A tyrosine near the end of the target chain offers a binder both an aromatic ring to lean on and a hydroxyl to hydrogen-bond with. It belongs to a mostly helical site on dihydroneopterin aldolase from Trichoplax, where an 86-residue minibinder meets a mixture of charged and nonpolar side chains. All structures and binding effects described here are computed predictions, with no laboratory measurement behind them.

Target: MAHILIKDLTMQAFVGIREEEFRNPQTVVLSLKIFTDINLARQKDDIHYTLNYVKVIEEIRLIVKRQHHKLLEYLGGDIISHLFASFDAIQHIELKVIKPKVVPDTKEVGVLISQDRSSYEAQ

Starting binder: MALTLRGFAEAMAKAGKIDYAEASARVKKAAERGGHKAFYLIRLLYRELPDAENRELVEKIYEEVEKEFGEGFFTISLEELRERYQ

Predicted starting complex, target first:
Amino acid sequence: MAHILIKDLTMQAFVGIREEEFRNPQTVVLSLKIFTDINLARQKDDIHYTLNYVKVIEEIRLIVKRQHHKLLEYLGGDIISHLFASFDAIQHIELKVIKPKVVPDTKEVGVLISQDRSSYEAQ
Amino acid sequence: MALTLRGFAEAMAKAGKIDYAEASARVKKAAERGGHKAFYLIRLLYRELPDAENRELVEKIYEEVEKEFGEGFFTISLEELRERYQ
Repeated sequence: MAHILIKDLTMQAFVGIREEEFRNPQTVVLSLKIFTDINLARQKDDIHYTLNYVKVIEEIRLIVKRQHHKLLEYLGGDIISHLFASFDAIQHIELKVIKPKVVPDTKEVGVLISQDRSSYEAQ
Repeated sequence: MALTLRGFAEAMAKAGKIDYAEASARVKKAAERGGHKAFYLIRLLYRELPDAENRELVEKIYEEVEKEFGEGFFTISLEELRERYQ
């Protein structure tokens, strides 16, 4: 099964538990592998046969900006859940959510989350 | 045995029409688990029951949930939902 790649989608987000973090947005970087069937798109050059990644990114931006997320785990779960709810074609998501250079001596800290549609449907 | 949201939508599609009270109650129960679950059920019902009478009922449920849970409860607007399934 092929995937659509969204790499290093960078935006400002209100994340974290510290009082300063509620008042000041922080850089978050999102990378996704979105598993969907692209067989028709491989055979016909028409965007109607593939997942529209522009629309996916729009949905991600909406979720990120909708509220303050205390935990990166919760932000990541919120994104994944919204994408499953919005796009029937998505069968599996791998998501990395990180804050670059926020802890000394690390390049990035964050979470990696994977979820199948079947798990989403069972909840 | 409780149906999943997809199973509920499929059963209602098989019947060919919306039972407003039952569908409204199930969407509101889904909303307790998260706005995305309520939206998912609404979207499935809207897609699977495309006739005007059923879509009007789904749209009423959408509006009822926003009235009860707060304006902007759904990330996707009703206008956008309509455009998605023209």

At the start, the binder's third helix runs along target S81, A85, S86, D88 and that tyrosine, Y120, while a binder loop lies by target L62 and R66. Each mutant is made from the working design, the best so far, and compared with it. Edited positions always belong to the binder.

Problem: G35, in helix 3, has no lasting contact with the target. What does G35->D do?

Solution: Predicted binding is greatly improved, and the edit is kept. D35 forms a salt bridge with target R66 and a hydrogen bond with target H82, while binder H36 also settles against H82. The likely reason is that a short carboxylate reaches two polar partners that glycine, lacking a side chain, leaves unused.

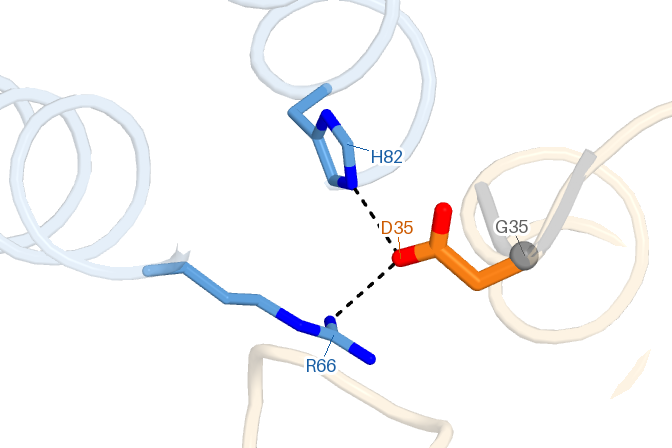
G35->D beside target R66 and H82, with the old residue gray, the new one orange and the target's residues blue. The close-ups each come from a single predicted structure, whose polar contacts are dashed; the discussion ignores those that don't recur across predictions.

Problem: R43, also in helix 3, hydrogen-bonds to the backbone of target A85 and S86, rests against S86 and pairs with D88. How does R43->T fare?

Solution: Predicted binding is greatly reduced, so R43 stays. T43 only grazes target A85. Threonine is probably too short to reach the backbone oxygens at the end of this target helix, and it has no charge to offer D88.

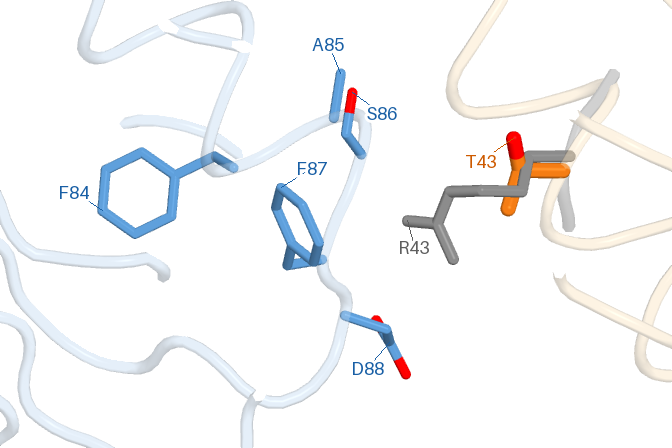
R43->T with target A85, S86 and D88.

Problem: Loop residue I76 lies against target E59. R84, in helix 5, forms a salt bridge with that glutamate and a hydrogen bond to the backbone of target S86. What follows from I76->L with R84->M?

Solution: The pair sharply reduces predicted binding and is dropped. The mutant has no reliable placement on the target, so its contacts cannot be read. Methionine cannot reproduce arginine's polar bonds, a plausible cause, but the leucine may contribute too.

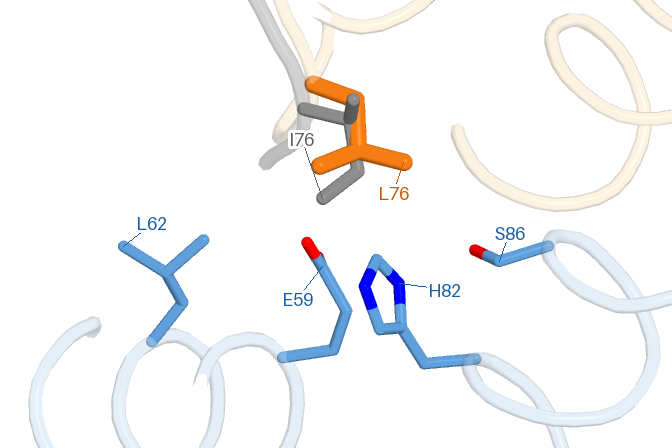
I76->L with target E59, L62, H82 and S86.

Problem: F39, in helix 3, sets its ring against target S86. What happens with F39->V?

Solution: Predicted binding is much reduced, and the edit is discarded. No dependable complex emerges. Valine may be too small to cover this surface, and its branching near the backbone is less comfortable in a helix.

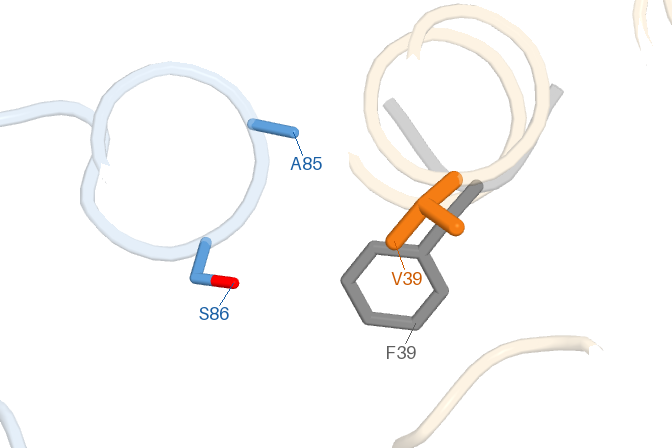
F39->V beside target A85 and S86.

Problem: R43 holds target A85, S86 and D88, whereas loop residue F74 only brushes target R66. What is the effect of R43->L with F74->A?

Solution: There is a large reduction in predicted binding, and neither edit is kept. The binder's position becomes uncertain. Losing the arginine could suffice, judging by the threonine mutant, although this pair cannot separate that loss from removal of the ring.

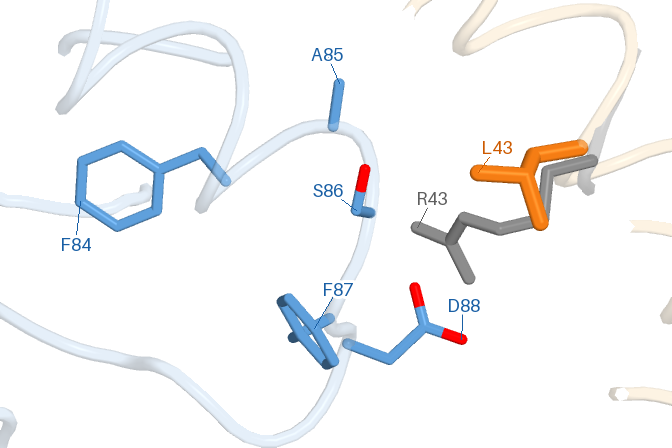
R43->L, laid onto the earlier design's pose, with target A85, S86 and D88.

Problem: Return to F39 and its contact with target S86. What does F39->W bring?

Solution: Predicted binding is improved, and W39 joins the working design. It packs against target A85 and hydrogen-bonds to S86. Tryptophan seems to suit these small residues because it combines a broad flat face with a ring NH donor, and valine offers neither.

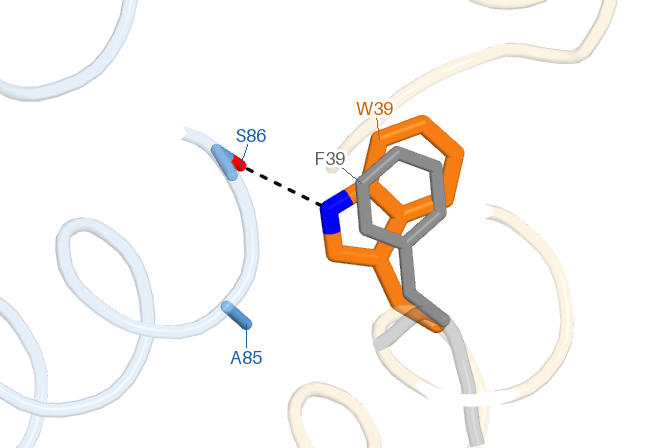
F39->W beside target A85 and S86.

Problem: Loop residue T75 touches target L62, I63 and R66, and hydrogen-bonds to R66 and H82. Where does T75->I lead?

Solution: Predicted binding is essentially unchanged, so the working design keeps T75. Isoleucine packs against all four target residues but makes neither hydrogen bond. Added nonpolar contact may roughly repay the loss of the hydroxyl.

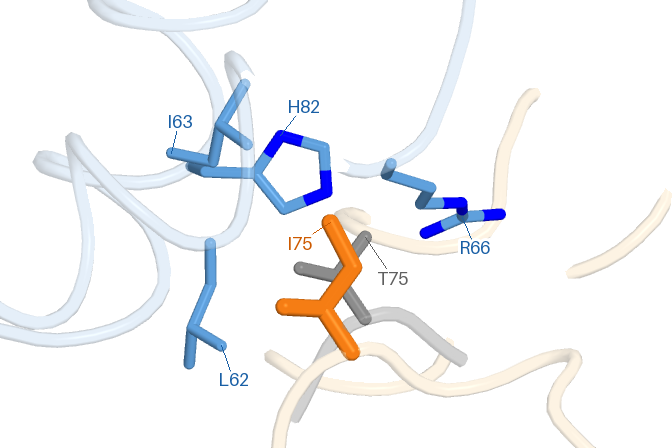
T75->I among target L62, I63, R66 and H82.

Problem: T4, in helix 1, scarcely reaches target E121, while W39 engages target A85 and S86. How does T4->E with W39->R turn out?

Solution: Predicted binding is strongly reduced, and both edits are set aside. No trustworthy arrangement is found. Losing the aromatic face at 39 would fit the valine result, but a glutamate placed near target E121 could also be repelled.

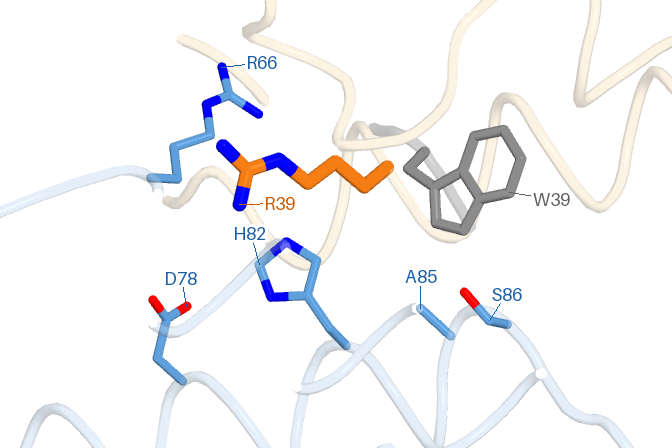
W39->R, laid onto the earlier design's pose, with target H82, A85 and S86.

Problem: D35 bonds to target R66 and H82 and sits near D78. Y40, in helix 3, contacts target A85, Y120 and E121, hydrogen-bonding to the last, and loop residue G72 has no steady partner. What comes of D35->Y, Y40->D and G72->D together?

Solution: They greatly reduce predicted binding, and none is retained. The complex is too uncertain to interpret. The mutant removes a salt-bridging group, swaps a ring for an acid near target E121 and restricts a loop, and any of these might be responsible.

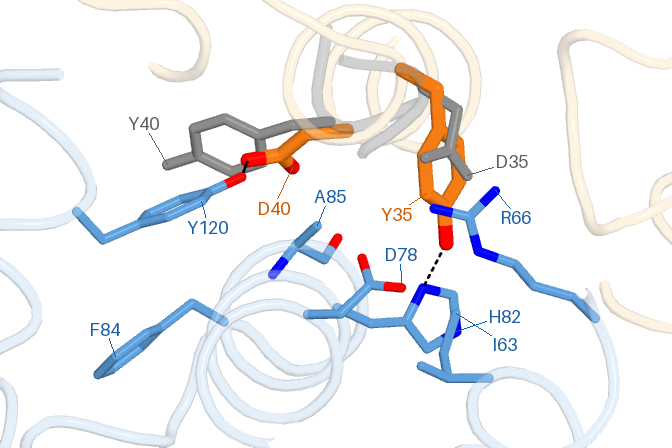
Y40->D and D35->Y with target R66, H82, A85 and Y120.

Problem: K37, in helix 3, lies along target Y120 and Q123 and hydrogen-bonds to the Y120 backbone. Binder I76 leans on target E59. What about K37->R with I76->N?

Solution: This mutant improves predicted binding, and both edits carry forward. R37 repeats the lysine's contacts, while N76 replaces packing with a hydrogen bond to target E59. An amide is a sensible neighbor for a carboxylate, which may explain the gain, though neither edit is tested alone.

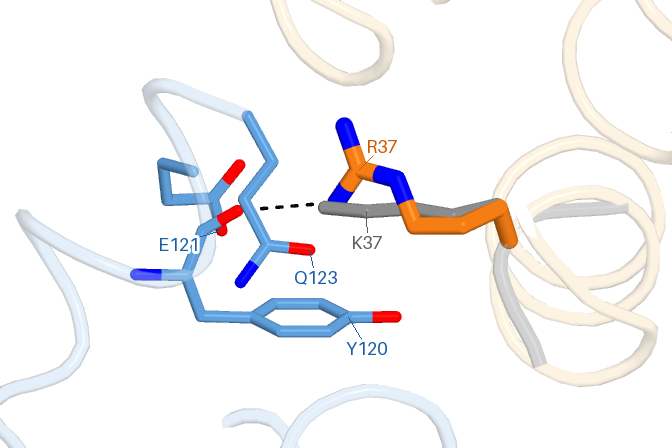
K37->R with target Y120, E121 and Q123.

Problem: F74, in the loop, makes a glancing contact with target R66. What does F74->N do?

Solution: Predicted binding is greatly reduced, so F74 remains. N74 has no steady target contact. Elsewhere, binder G72 loses its backbone hydrogen bond to target R66, and binder R37 no longer packs against target Y120. The old ring's slight contact does not explain so large an effect; perhaps it supports the loop's shape from within the binder.

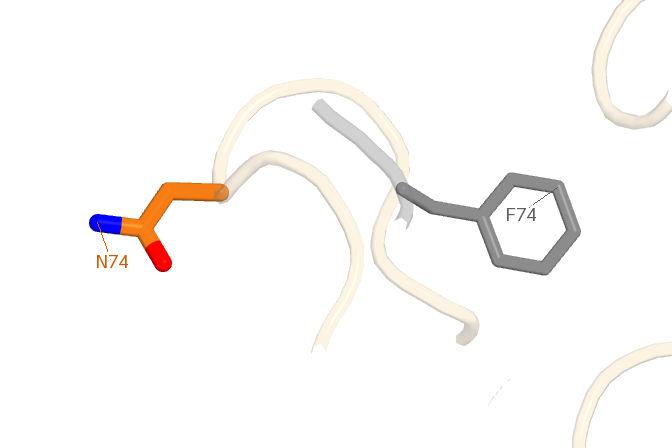
F74->N, with the old binder laid onto the new pose and no target residue close enough to draw.

Problem: D35 pairs with target R66, bonds to and packs against H82, and lies near D78. G72 now hydrogen-bonds to target R66 through its backbone. How do D35->S and G72->D fare together?

Solution: Predicted binding is reduced, and the working design stands. D72 preserves the backbone bond, but S35 has no lasting target contact, and binder H36 loses its packing with target H82. The missing carboxylate at 35 is the likelier cause, although a cost from D72 cannot be excluded.

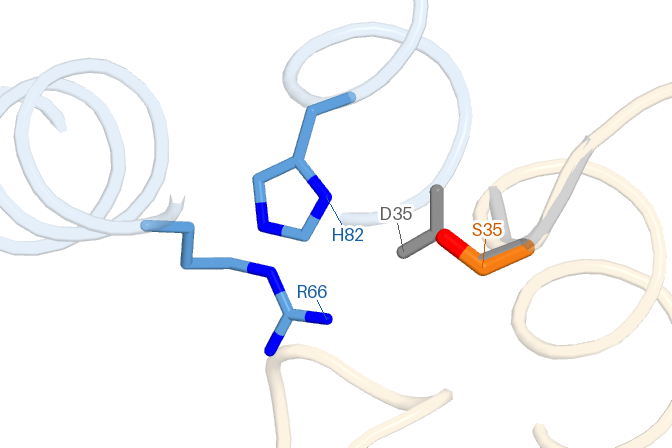
D35->S beside target R66 and H82.

Problem: A2, in helix 1, makes no regular contact with the target, and R47, in helix 3, forms a salt bridge with target D88. What results from A2->L with R47->K?

Solution: Predicted binding is improved, and both edits are adopted. K47 keeps the salt bridge, and L2 still has no steady partner. These contacts do not explain the gain or show which edit supplies it.

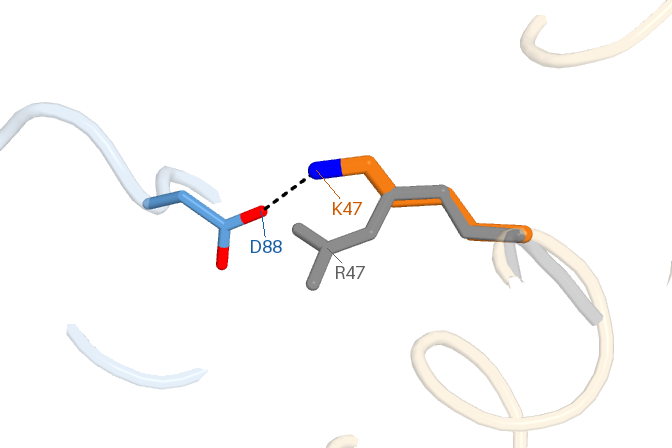
R47->K beside target D88.

Problem: R43 engages target A85, S86 and D88, N76 hydrogen-bonds to target E59, and R84 bonds to the backbone of target S86. What happens with R43->M, N76->H and R84->Y?

Solution: Predicted binding is heavily reduced, and all three are dropped. H76 still bonds to target E59, but M43 retains only packing against S86, and Y84 merely skims E59 and S86. The binder loop also loses two backbone bonds to target R66. Methionine's lack of charge and donor groups probably matters, though the other edits may share the cost.

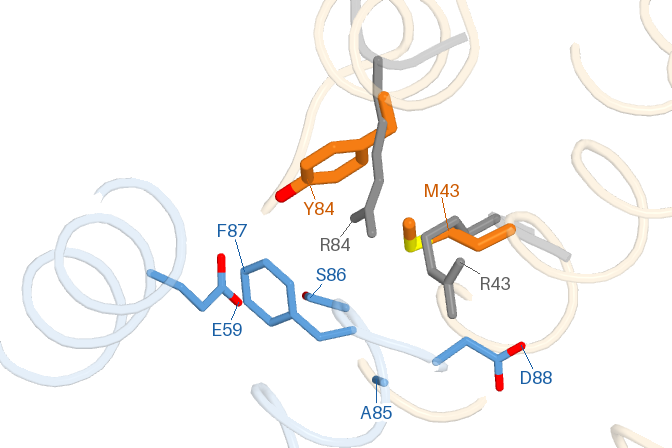
R43->M and R84->Y with target E59, A85, S86 and D88.

Problem: In the current model, D35 touches and hydrogen-bonds to target H82, close to the like charge of D78, while K47 pairs with target D88. What do D35->Y and K47->Q produce?

Solution: The result is greatly reduced predicted binding, so neither stays. Y35 contacts target I63, R66 and D78 and hydrogen-bonds to D78, while Q47 holds D88 by a neutral hydrogen bond. Binder H36 loses its packing with target H82, and binder W39 its bond to S86. The bulky ring may displace its neighbors, and the lost charge at 47 may also count.

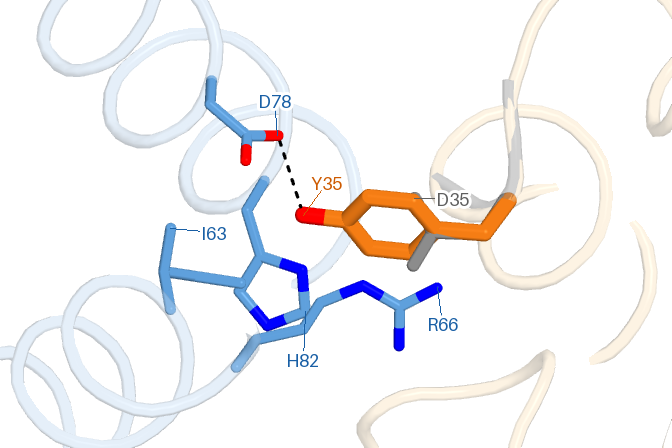
D35->Y among target I63, R66, D78 and H82.

Problem: R43 spans target A85, S86 and D88, and the G72 backbone bonds to target R66. What is the outcome of R43->I with G72->L?

Solution: Predicted binding is sharply reduced, and the mutant is discarded. It cannot be placed with confidence. The result agrees with every other replacement of R43, though leucine might also disturb a turn that glycine allows.

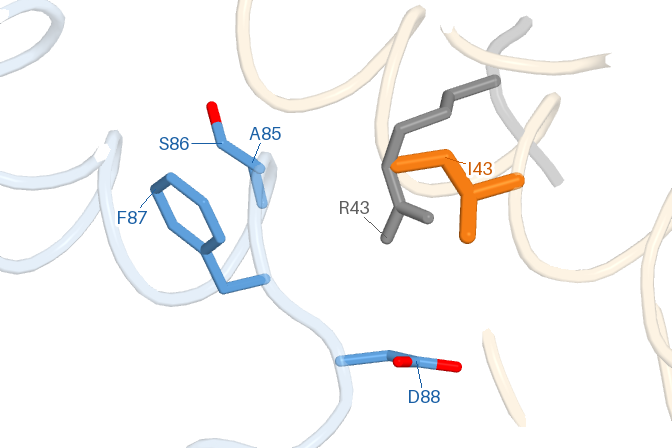
R43->I with target A85, S86, F87 and D88.

Problem: R37 lies against target Y120 and Q123 and hydrogen-bonds to the backbone of both. What does R37->E do?

Solution: This single edit greatly reduces predicted binding, so R37 is retained. No reliable bound structure is obtained. Glutamate cannot donate hydrogen bonds to backbone oxygens as lysine and arginine can, and nearby target E121 may repel it.

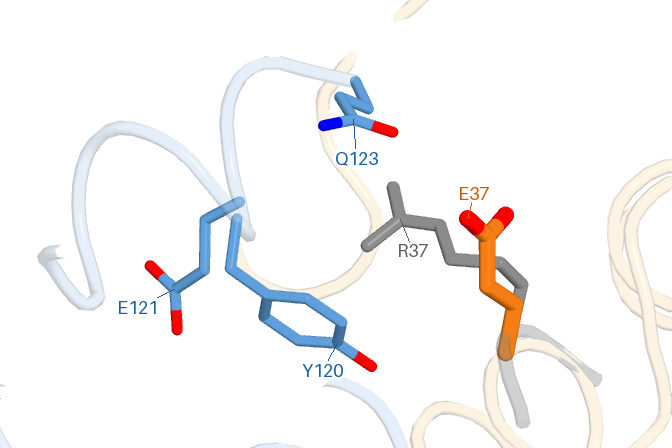
R37->E with target Y120, E121 and Q123.

Problem: Neither M1, at the binder's tip, nor A11, in helix 1, steadily touches the target. T75 contacts target L62 and R66 and hydrogen-bonds to R66 and H82. How do M1->S, A11->S and T75->I fare together?

Solution: Predicted binding is improved, and all three are kept. S1 meets target A122, S11 has no steady contact, and I75 packs against target L62, I63, R66 and H82. Binder L2 now lies against target Y120 and E121, with a backbone-to-backbone hydrogen bond to E121, while binder R37 and Y40 give up their contacts with Y120. Since T75->I alone makes little difference in an earlier design, the rearranged start of the chain is a plausible source of the gain, but no single edit can be credited.

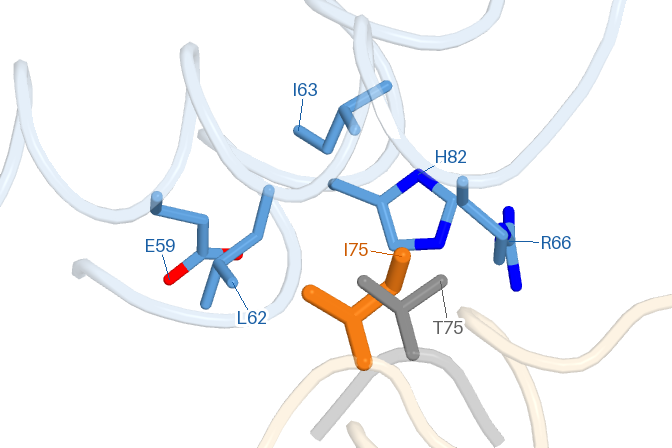
T75->I with target L62, I63, R66 and H82.

This last mutant is the best design overall, with a confidently modelled interface and predicted binding greatly improved over the start.

Final binder: SLLTLRGFAESMAKAGKIDYAEASARVKKAAERGDHRAWYLIRLLYKELPDAENRELVEKIYEEVEKEFGEGFFINSLEELRERYQ

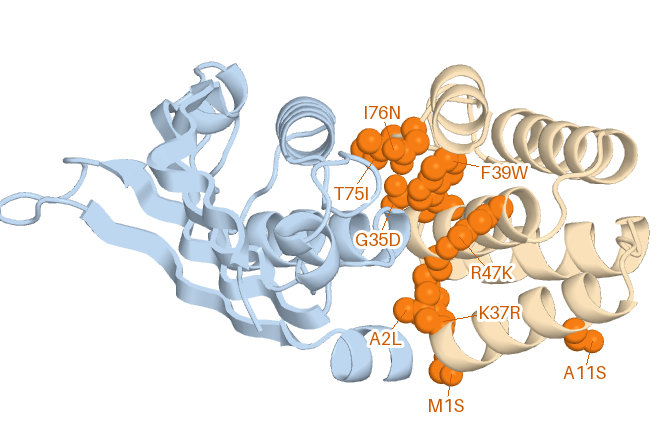
The whole final complex, with the target pale blue, the binder pale orange and the side chains that differ from the start shown as orange spheres.

What, then, does this target want? The predictions favor an interface carried by binder helix 3: a short acid at 35 for target R66 and H82, a long basic side chain at 37 for the target's terminal backbone, and tryptophan at 39 over A85 and S86. They favor arginine at 43 to join the target's A85 backbone to D88, with a second positive charge at 47 beside it. Binder H36 and Y40 add ring contacts and hydrogen bonds, though neither is tested alone.

Around that helix, the favored design keeps phenylalanine at 74, accepts threonine or isoleucine at 75, offers target E59 a hydrogen-bond donor at 76, and retains arginine at 84 for the target's S86 backbone. Its first residues lie along target Y120 to Q123. The predictions argue against an uncharged residue at 43, an acid at 37 and removal of the ring at 39 or 74, and, less directly, against serine or tyrosine at 35.